The target is a bacterial SRP54-type GTP-binding domain-containing protein.

Target sequence: MVKYFLQNIKVVSDWSKGRYHVFVGITGQGKSSSLVKLASHLVIKEKKKIAIVSCDTYKVGASEQLKIFSQILNVPFACIKSASQWSALEQKLKHYDRVLVDLPGKSLKTPSEVDLLFRFIPPFASKSVHYVQSILSKDQEAFEVARRFQQIGFHDVIFTHLDEAHHFGLLYNFQKEFGVPLHSFGTGSKVPEDYEPATKERVVDLIFKLTERKSHGISATAF

Starting nanobody, numbered sequentially along the chain: QVQLVQSGGGLVQAGGSLRLSCAASVRLSSILLMGWYRQAPGKQRELVADITRYGSTYYADSGKGRFTISRDNAKNTVYLQMNRLKPEDTAVYYCHAGIPGREPSDAWGQGTQVTVSS

Predicted structure:
């Protein structure tokens, strides 16, 4: 059983791969918190020069928290309102190692929302598109939303709210349904501490309760 | 690997018209976004126009009202009709495709020169 799961679980081999890191998902899934956690890790632990970009079309306040975070981390922040700004912005940021991009939290229920969101994805080859998913969602609801995001595509999935969960089967079931590797886990509210790269061993431990985690309230449950 | 083959372009007098074509190696239904960028000497590559799989179009201000993007699914081809051309439109034009899926990616055409003489 465990050996079968280890063979069938895929995780990204390099979670910092790609110049552009684009975060997609609906509101309430921990998209912006995942961005700030990865940004903190890249600057503090990996000593990367990074920039943060918010793609806010009309929402006041959505980008203000990211701007404040960028000031605390002492990294450049830009807000773009049109996809046409990418070429000029890329030229200004060419000396930075990574660019983290927060897309609007659209539900993608309409073709116009799909068109809007996809146009904000940088047209540059070196990118990773991260789909952000709360582990607290029921499987069918998570699958319905993620199928809408397949219209634009994503390279991997970030799971959040692991500290609040009692069941972890979605880690495996989502990957089986969509065929994408796991990128990382959000494990609480602390930045950057409550964030970890996905590992096969960690997924198996969570699902099968091979290591009890009473300090975090995390437990694994069979599917 | 999506490949984009461009055709059209060339030399035209101001006020004239050109039509650029971009043929994809796959069905257009598998490409979410296609369009054109242009790059004049010493300038950055800039978006000119694009069209989604769903038919929604975008035009940069520089060409709005003069340029029309369209798609022909039967020919796997996207067209840029450029009317009332100005010397400022002189650039290399690059076709772009945004490809969705498990590994979202971009494809670029080889580039075609458009020269507008005054």
């Amino acid at each position: 059983m465990v050996k079968y799961f280890l063979q069938n679980i895929k995780v990204v081999s390099d979670w910092s791969k790609g110049r552009y890191h684009v975060f997609v998902g609906i509101t309430g899934q921990g998209k912006s918190s995942s961005l700030v956690k990865l940004a903190s890790h890249l600057v503090i632990k990996e000593k990367k020069k990074i920039a943060i970009v918010s793609c806010d079309t009309y929402k006041v306040g959505a980008s203000e928290q990211l701007k404040i975070f960028s000031q605390i981390l002492n990294v450049p922040f830009a807000c773009i309102k049109s996809a046409s700004q990418w070429s000029a912005l890329e030229q200004k940021l060419k000396h930075y190692d990574r660019v983290l991009v927060d897309l609007p939290g659209k539900s993608l229920k309409t073709p116009s929302e799909v068109d809007l969101l996809f146009r904000f994805i940088p047209p540059f080859a070196s990118k990773s598109v991260h789909y952000v998913q709360s582990i607290l969602s029921k499987d069918q609801e998570a699958f319905e939303v993620a199928r809408r995001f397949q219209q634009i595509g994503f390279h991997d999935v970030i799971f959040t709210h692991l500290d609040e969960a009692h069941h972890f089967g979605l880690l495996y079931n989502f990957q089986k349904e969509f065929g994408v590797p796991l990128h990382s886990f959000g494990t609480g509210s602390k930045v950057p501490e409550d964030y970890e790269p996905a590992t096969k061993e960690r997924v198996v431990d969570l699902i099968f309760k091979l290591t009890e985690r009473k300090s975090h309230g995390i437990s694994a449950t069979a599917f | 690997q999506v490949q984009l083959v461009q055709s059209g372009g060339g030399l035209v007098q101001a006020g004239g018209s050109l039509r650029l074509s971009c043929a994809a190696s796959v069905r257009l239904s598998s490409i979410l976004l296609m369009g054109w960028y242009r790059q004049a000497p010493g300038k950055q590559r800039e978006l000119v126009a694009d069209i989604t799989r769903y038919g929604s179009t975008y035009y940069a201000d520089s060409g709005k009202g003069r340029f029309t993007i369209s798609r022909d699914n039967a020919k796997n081809t996207v067209y840029l009709q450029m009317n009332r051309l100005k010397p400022e439109d002189t650039a290399v034009y690059y076709c772009h495709a945004g490809i969705p899926g498990r590994e979202p990616s971009d494809a670029w055409g080889q580039g075609t020169q458009v020269t507008v003489s005054s």

All structures and outcomes here are computed, not measured in an assay.

The first variant changes the binder's leucine 32 to valine and aspartate 50 to tyrosine. The change is predicted to hurt binding greatly. Leu32, in CDR1, packs against target Val114, Phe118 and Ile152, while Asp50, in CDR2, forms a salt bridge with target Arg119. Valine has less reach and tyrosine no charge, so either could be responsible, but the variant yields no reliable pose to examine.

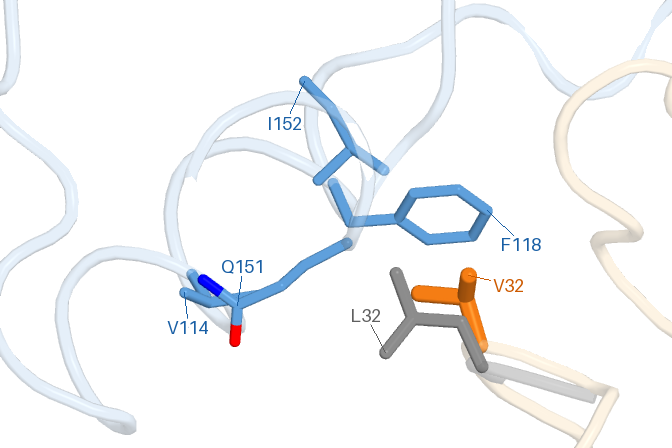
Leucine 32 to valine, laid onto the earlier pose near target Val114, Phe118 and Ile152, with the old side chain gray, the new one orange and target residues blue. In every panel, a dashed line is a polar contact in that particular model; some don't hold up in repeat predictions, and the text doesn't count them.

If the starting binder is given threonine 57 to arginine and tyrosine 58 to alanine, it is expected to bind about the same. CDR2 position 57 only grazes target Arg119 before and after. Ala58 gives up the tyrosine's packing on target Ser84, which suggests that this contact is dispensable. Neither edit is kept.

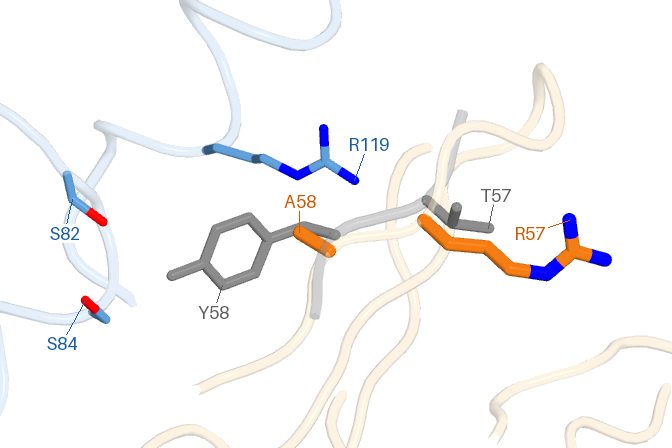
Threonine 57 to arginine and tyrosine 58 to alanine, with target Ser82, Ser84 and Arg119.

Leucine 32 to asparagine with glutamate 103 to aspartate is a predicted improvement. Asn32 lets go of target Val114 and Ile152 but stays against Phe118 and hydrogen bonds to the backbone of Gln151. In CDR3, the shorter Asp103 largely withdraws from target His155. The new hydrogen bond may repay the lost packing, although the two effects cannot be separated. Both edits carry forward.

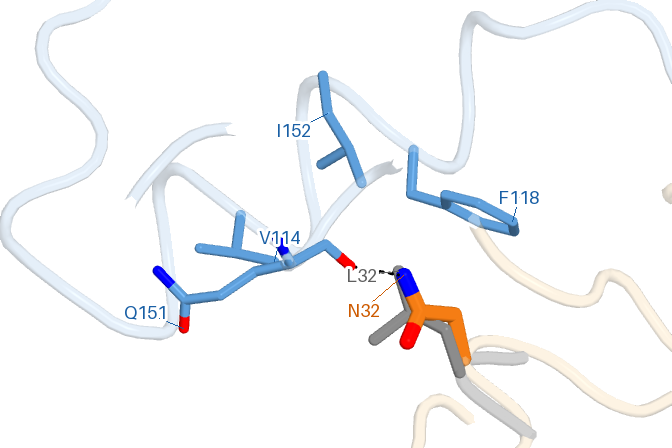
Leucine 32 to asparagine, with target Val114, Phe118, Gln151 and Ile152.

Under arginine 102 to glutamine and aspartate 106 to tyrosine, both in CDR3, predicted affinity moves sharply downward from the best design so far. Position 102 trades a hydrogen bond with target His155 for one to the backbone of Phe178. Tyr106 rests against target Lys127 but cannot replace the aspartate's salt bridge to it, a plausible cost. The binder's His96 and Pro100 also lose packing.

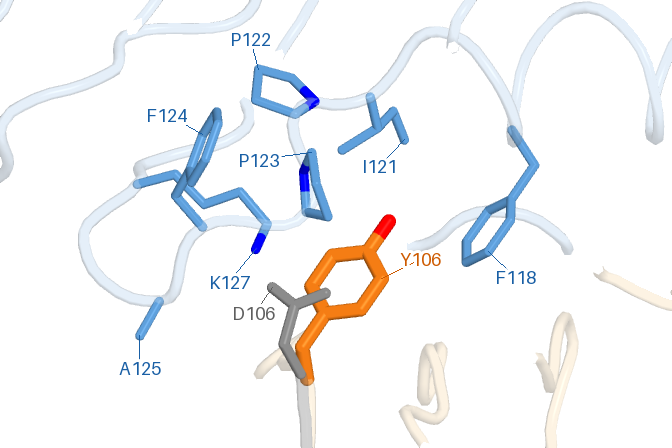
Aspartate 106 to tyrosine, with target Phe118, Pro123 and Lys127.

For asparagine 32 to histidine with glycine 98 to alanine, the predicted direction of binding is upward. His32 keeps target Phe118, regains Val114 and hydrogen bonds to Asp115 instead of Gln151. In CDR3, Ala98 adds a methyl group against target Phe118, which glycine scarcely reaches, and the binder's Pro100 now meets that ring too. Fuller burial of the phenylalanine may explain the gain. Both edits are kept.

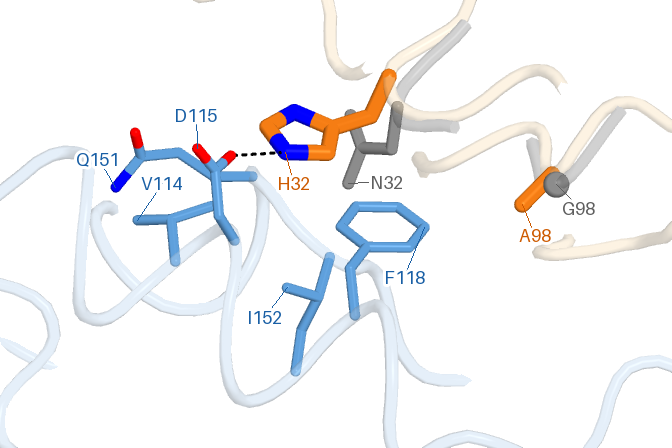
Asparagine 32 to histidine and glycine 98 to alanine, with target Val114, Asp115 and Phe118.

The change of serine 56 to aspartate and aspartate 103 to glycine is predicted to hurt binding. In CDR2, Asp56 turns a hydrogen bond with target Arg119 into a salt bridge, while Gly103 only brushes the target. The binder's His32 and Thr52 lose their hydrogen bonds to target Asp115, though its Arg53 gains a salt bridge there. Added charge pairs need not improve an interface, and these contacts leave the cause unclear.

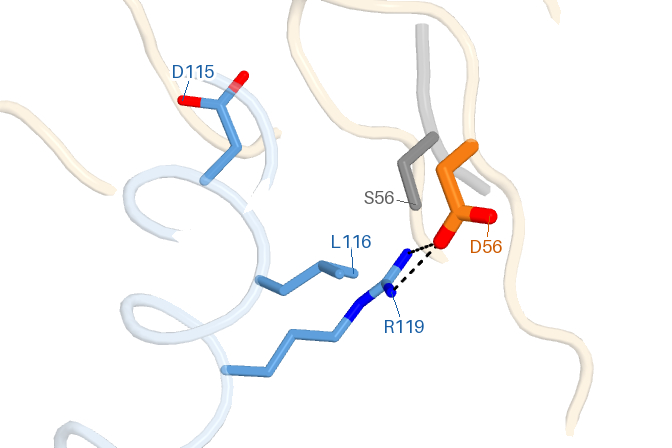
Serine 56 to aspartate, with target Asp115, Leu116 and Arg119.

If the best design so far is given tyrosine 54 to aspartate, histidine 96 to glutamine, alanine 98 to phenylalanine and proline 100 to phenylalanine, it is expected to bind far worse. No dependable pose emerges. Before the edits, Tyr54 in CDR2 packs on target Pro111 and Val114, His96 on Pro123, and both Ala98 and Pro100 on Phe118. Two new rings may crowd that last site, but any of the edits could contribute.

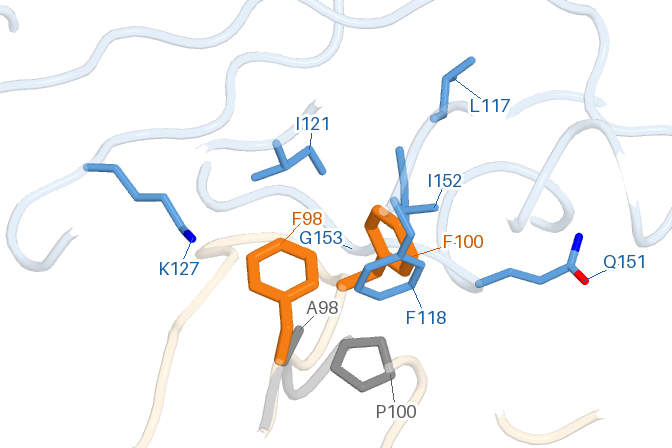
Alanine 98 and proline 100 to phenylalanine, laid onto the earlier pose near target Phe118 and Ile152.

Tyrosine 58 to glycine with proline 100 to isoleucine is predicted to be a large impairment, again without a trustworthy pose. Glycine removes the tyrosine's packing and hydrogen bond at target Ser84. Since alanine is tolerated at 58 in an earlier variant, suspicion leans toward the branched isoleucine, which may fit poorly where proline meets target Phe118 and Ile152.

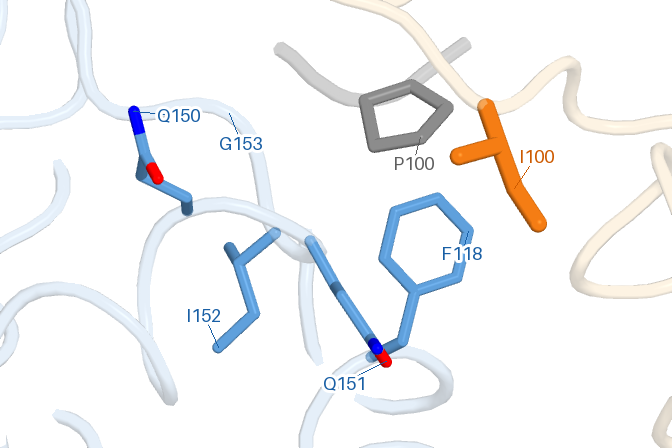
Proline 100 to isoleucine, with target Phe118, Gln151 and Ile152.

Under arginine 53 to glutamate and tyrosine 54 to aspartate, expected affinity falls steeply. Position 53 loses its faint contact with target Gln151. Asp54 gives up the tyrosine's packing on target Pro111 and Val114 and its hydrogen bond to Gln151, and puts a negative charge near Asp115. Lost packing and repulsion probably add together.

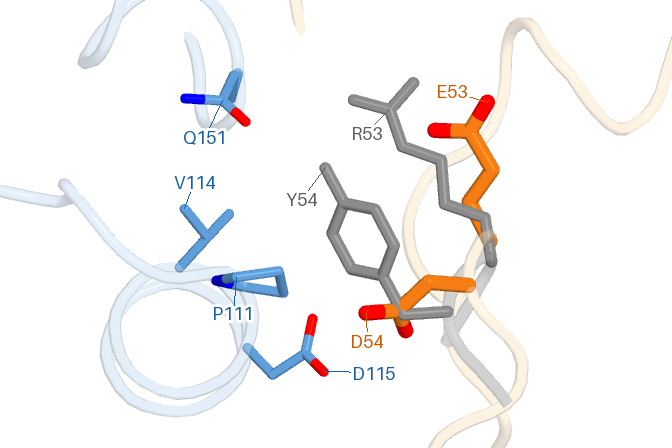
Arginine 53 to glutamate and tyrosine 54 to aspartate, with target Pro111, Val114, Asp115 and Gln151.

For glycine 101 to phenylalanine with arginine 102 to histidine, the predicted direction is strongly downward. Gly101 makes a main-chain hydrogen bond with target Phe154, and Arg102 bonds to the backbone of target Phe178. Both bonds disappear, and the binder's Pro104 loses target Val129, Gly153 and Phe154. This stretch of CDR3 may need glycine's conformational freedom to lie against the target.

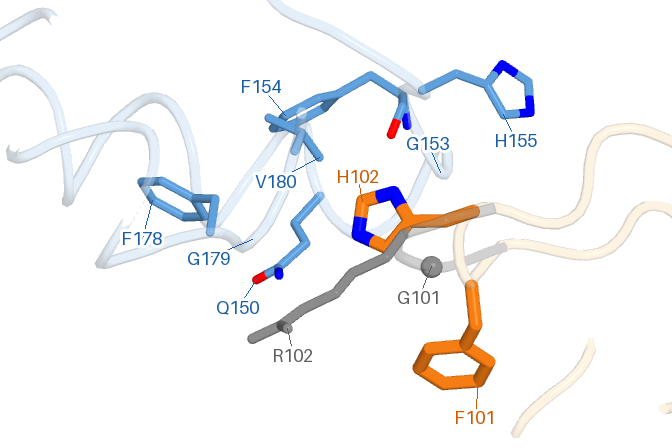
Glycine 101 to phenylalanine and arginine 102 to histidine, with target Gly153, Phe154 and Phe178.

The change of tyrosine 54 to phenylalanine and glycine 101 to asparagine is predicted to hurt binding greatly. Without a hydroxyl, Phe54 loses the hydrogen bond to target Gln151. Asn101 hydrogen bonds to target Phe154 and His155, yet the binder's His32 loses target Val114 and Asp115, and its Pro100 loses Ile152. The new bonds may come at the expense of fit elsewhere.

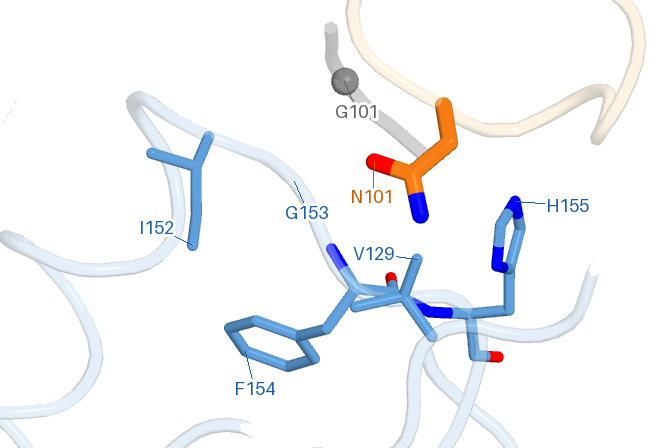
Glycine 101 to asparagine, with the old binder laid onto the new pose near target Gly153, Phe154 and His155.

If the best design so far is given tyrosine 58 to aspartate, isoleucine 99 to tyrosine, proline 100 to glycine and aspartate 103 to glycine, it is predicted to bind better. All four new residues touch the target only lightly, and packing from positions 58 and 100 is lost. However, the binder's Arg53 now packs on target Asp115 and forms a backbone hydrogen bond with it. A more flexible CDR3 may let the binder settle differently, but the contacts single out no edit. All four carry forward.

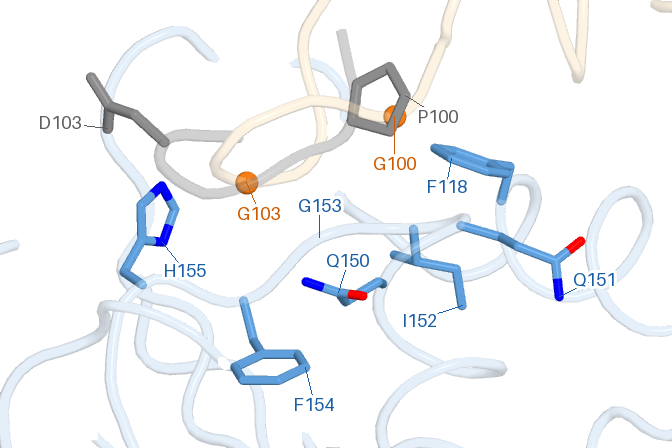
Proline 100 and aspartate 103 to glycine, with target Phe118, Ile152, Gly153 and His155.

Histidine 32 to lysine, serine 56 to aspartate, threonine 57 to isoleucine and glycine 103 to proline together are predicted to be a large impairment. Lys32 leaves target Val114, Asp56 again pairs with Arg119, Ile57 stays peripheral and Pro103 packs on His155. The binder's Arg53 and Arg102 lose backbone hydrogen bonds to target Asp115 and Phe154, respectively, which may outweigh the additions.

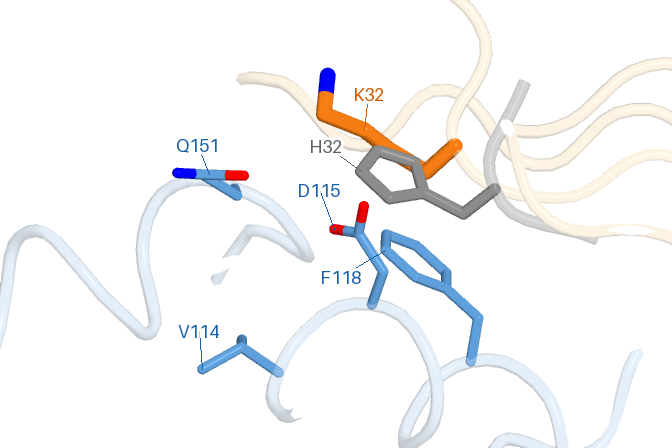
Histidine 32 to lysine, with target Val114, Asp115, Phe118 and Gln151.

Under histidine 32 to leucine, aspartate 58 to tyrosine, glycine 103 to glutamate and aspartate 106 to asparagine, predicted affinity moves far downward. Leu32 reaches target Ile152, Tyr58 hydrogen bonds to Ser82 and Ser84, and Glu103 packs on His155. Neutral Asn106, however, loses the salt bridge to target Lys127, and the same backbone bonds from Arg53 and Arg102 vanish. These losses plausibly dominate.

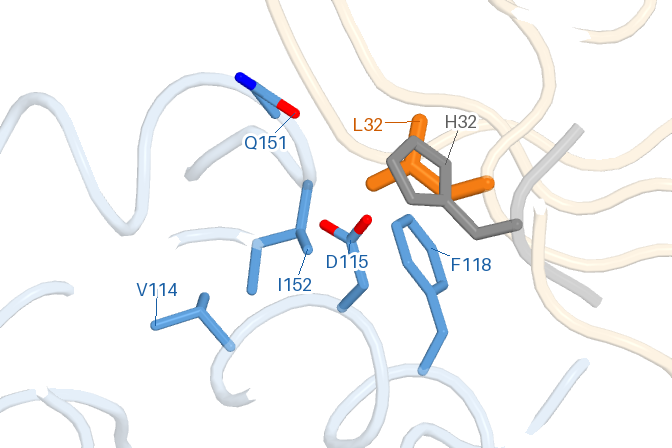
Histidine 32 to leucine, with target Val114, Asp115, Phe118 and Ile152.

For leucine 33 to lysine, aspartate 50 to alanine, serine 56 to methionine and glycine 100 to tyrosine, predicted binding heads sharply downward, with no credible pose. Leu33 in CDR1, Asp50 and Ser56 all contact target Arg119. The edits remove its polar partners and put a like charge nearby, while adding bulk beside target Phe118. Any of these could disrupt the complex.

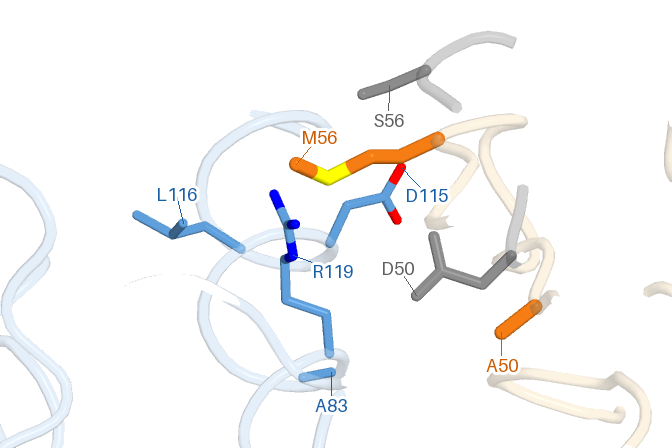
Aspartate 50 to alanine and serine 56 to methionine, with target Asp115, Leu116 and Arg119.

The change of aspartate 50 to glutamine and aspartate 106 to tyrosine is predicted to hurt binding greatly. Gln50 scarcely reaches target Arg119, and Tyr106 packs on target Pro123 and Lys127. Both salt bridges are gone, and neutral contact apparently does not compensate.

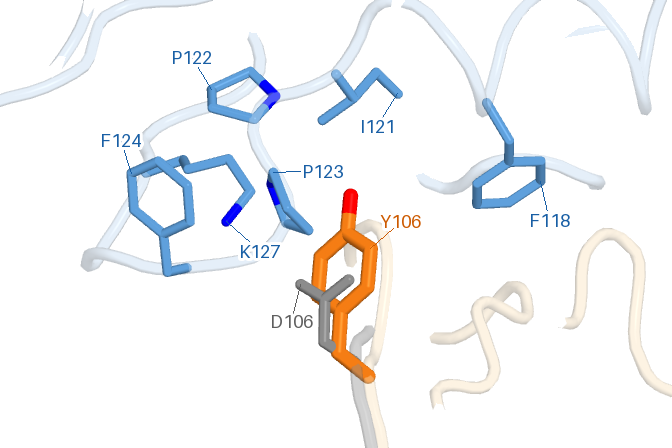
Aspartate 106 to tyrosine, with target Phe118, Pro123 and Lys127.

The best design overall is therefore the twelfth variant, predicted to bind far better than the start. It carries His32, Asp58, Ala98, Tyr99, Gly100 and Gly103.

Final sequence: QVQLVQSGGGLVQAGGSLRLSCAASVRLSSIHLMGWYRQAPGKQRELVADITRYGSTDYADSGKGRFTISRDNAKNTVYLQMNRLKPEDTAVYYCHAAYGGRGPSDAWGQGTQVTVSS

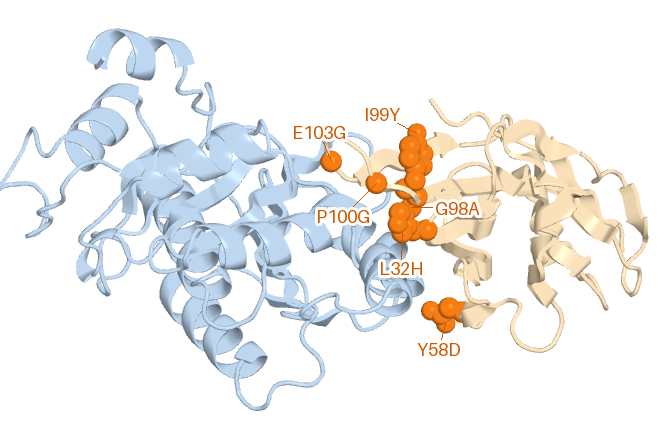
The whole final complex, with the target pale blue, the binder pale orange and side chains that differ from the start as orange spheres.

For this target, the predictions favor a binder that covers the helix bearing Asp115, Phe118 and Arg119 and pairs with Lys127. Because edits always come in groups, each preference is an inference. Aspartates at binder positions 50 and 106 supply salt bridges to target Arg119 and Lys127, and every variant replacing either fares far worse. Ser56 suits Arg119 as a small hydrogen-bonding partner. Around target Phe118, the favored set is a polar ring at 32, leucine at 33 and a small alanine at 98. Near target Asp115, it is Arg53 and Tyr54.

In CDR3, the predictions favor glycines at 100, 101 and 103, with Arg102 bonding to the target's backbone and Pro104 packing near target Val129 and Ile152. Binder framework residues Tyr37, Arg45 and Leu47 add contacts to target Pro123, Ser87 and Ser84, respectively, though no variant tests them. The predictions argue against neutralizing the two aspartates, adding acids at 53, 54 or 56, and placing bulky side chains at 100 or 101.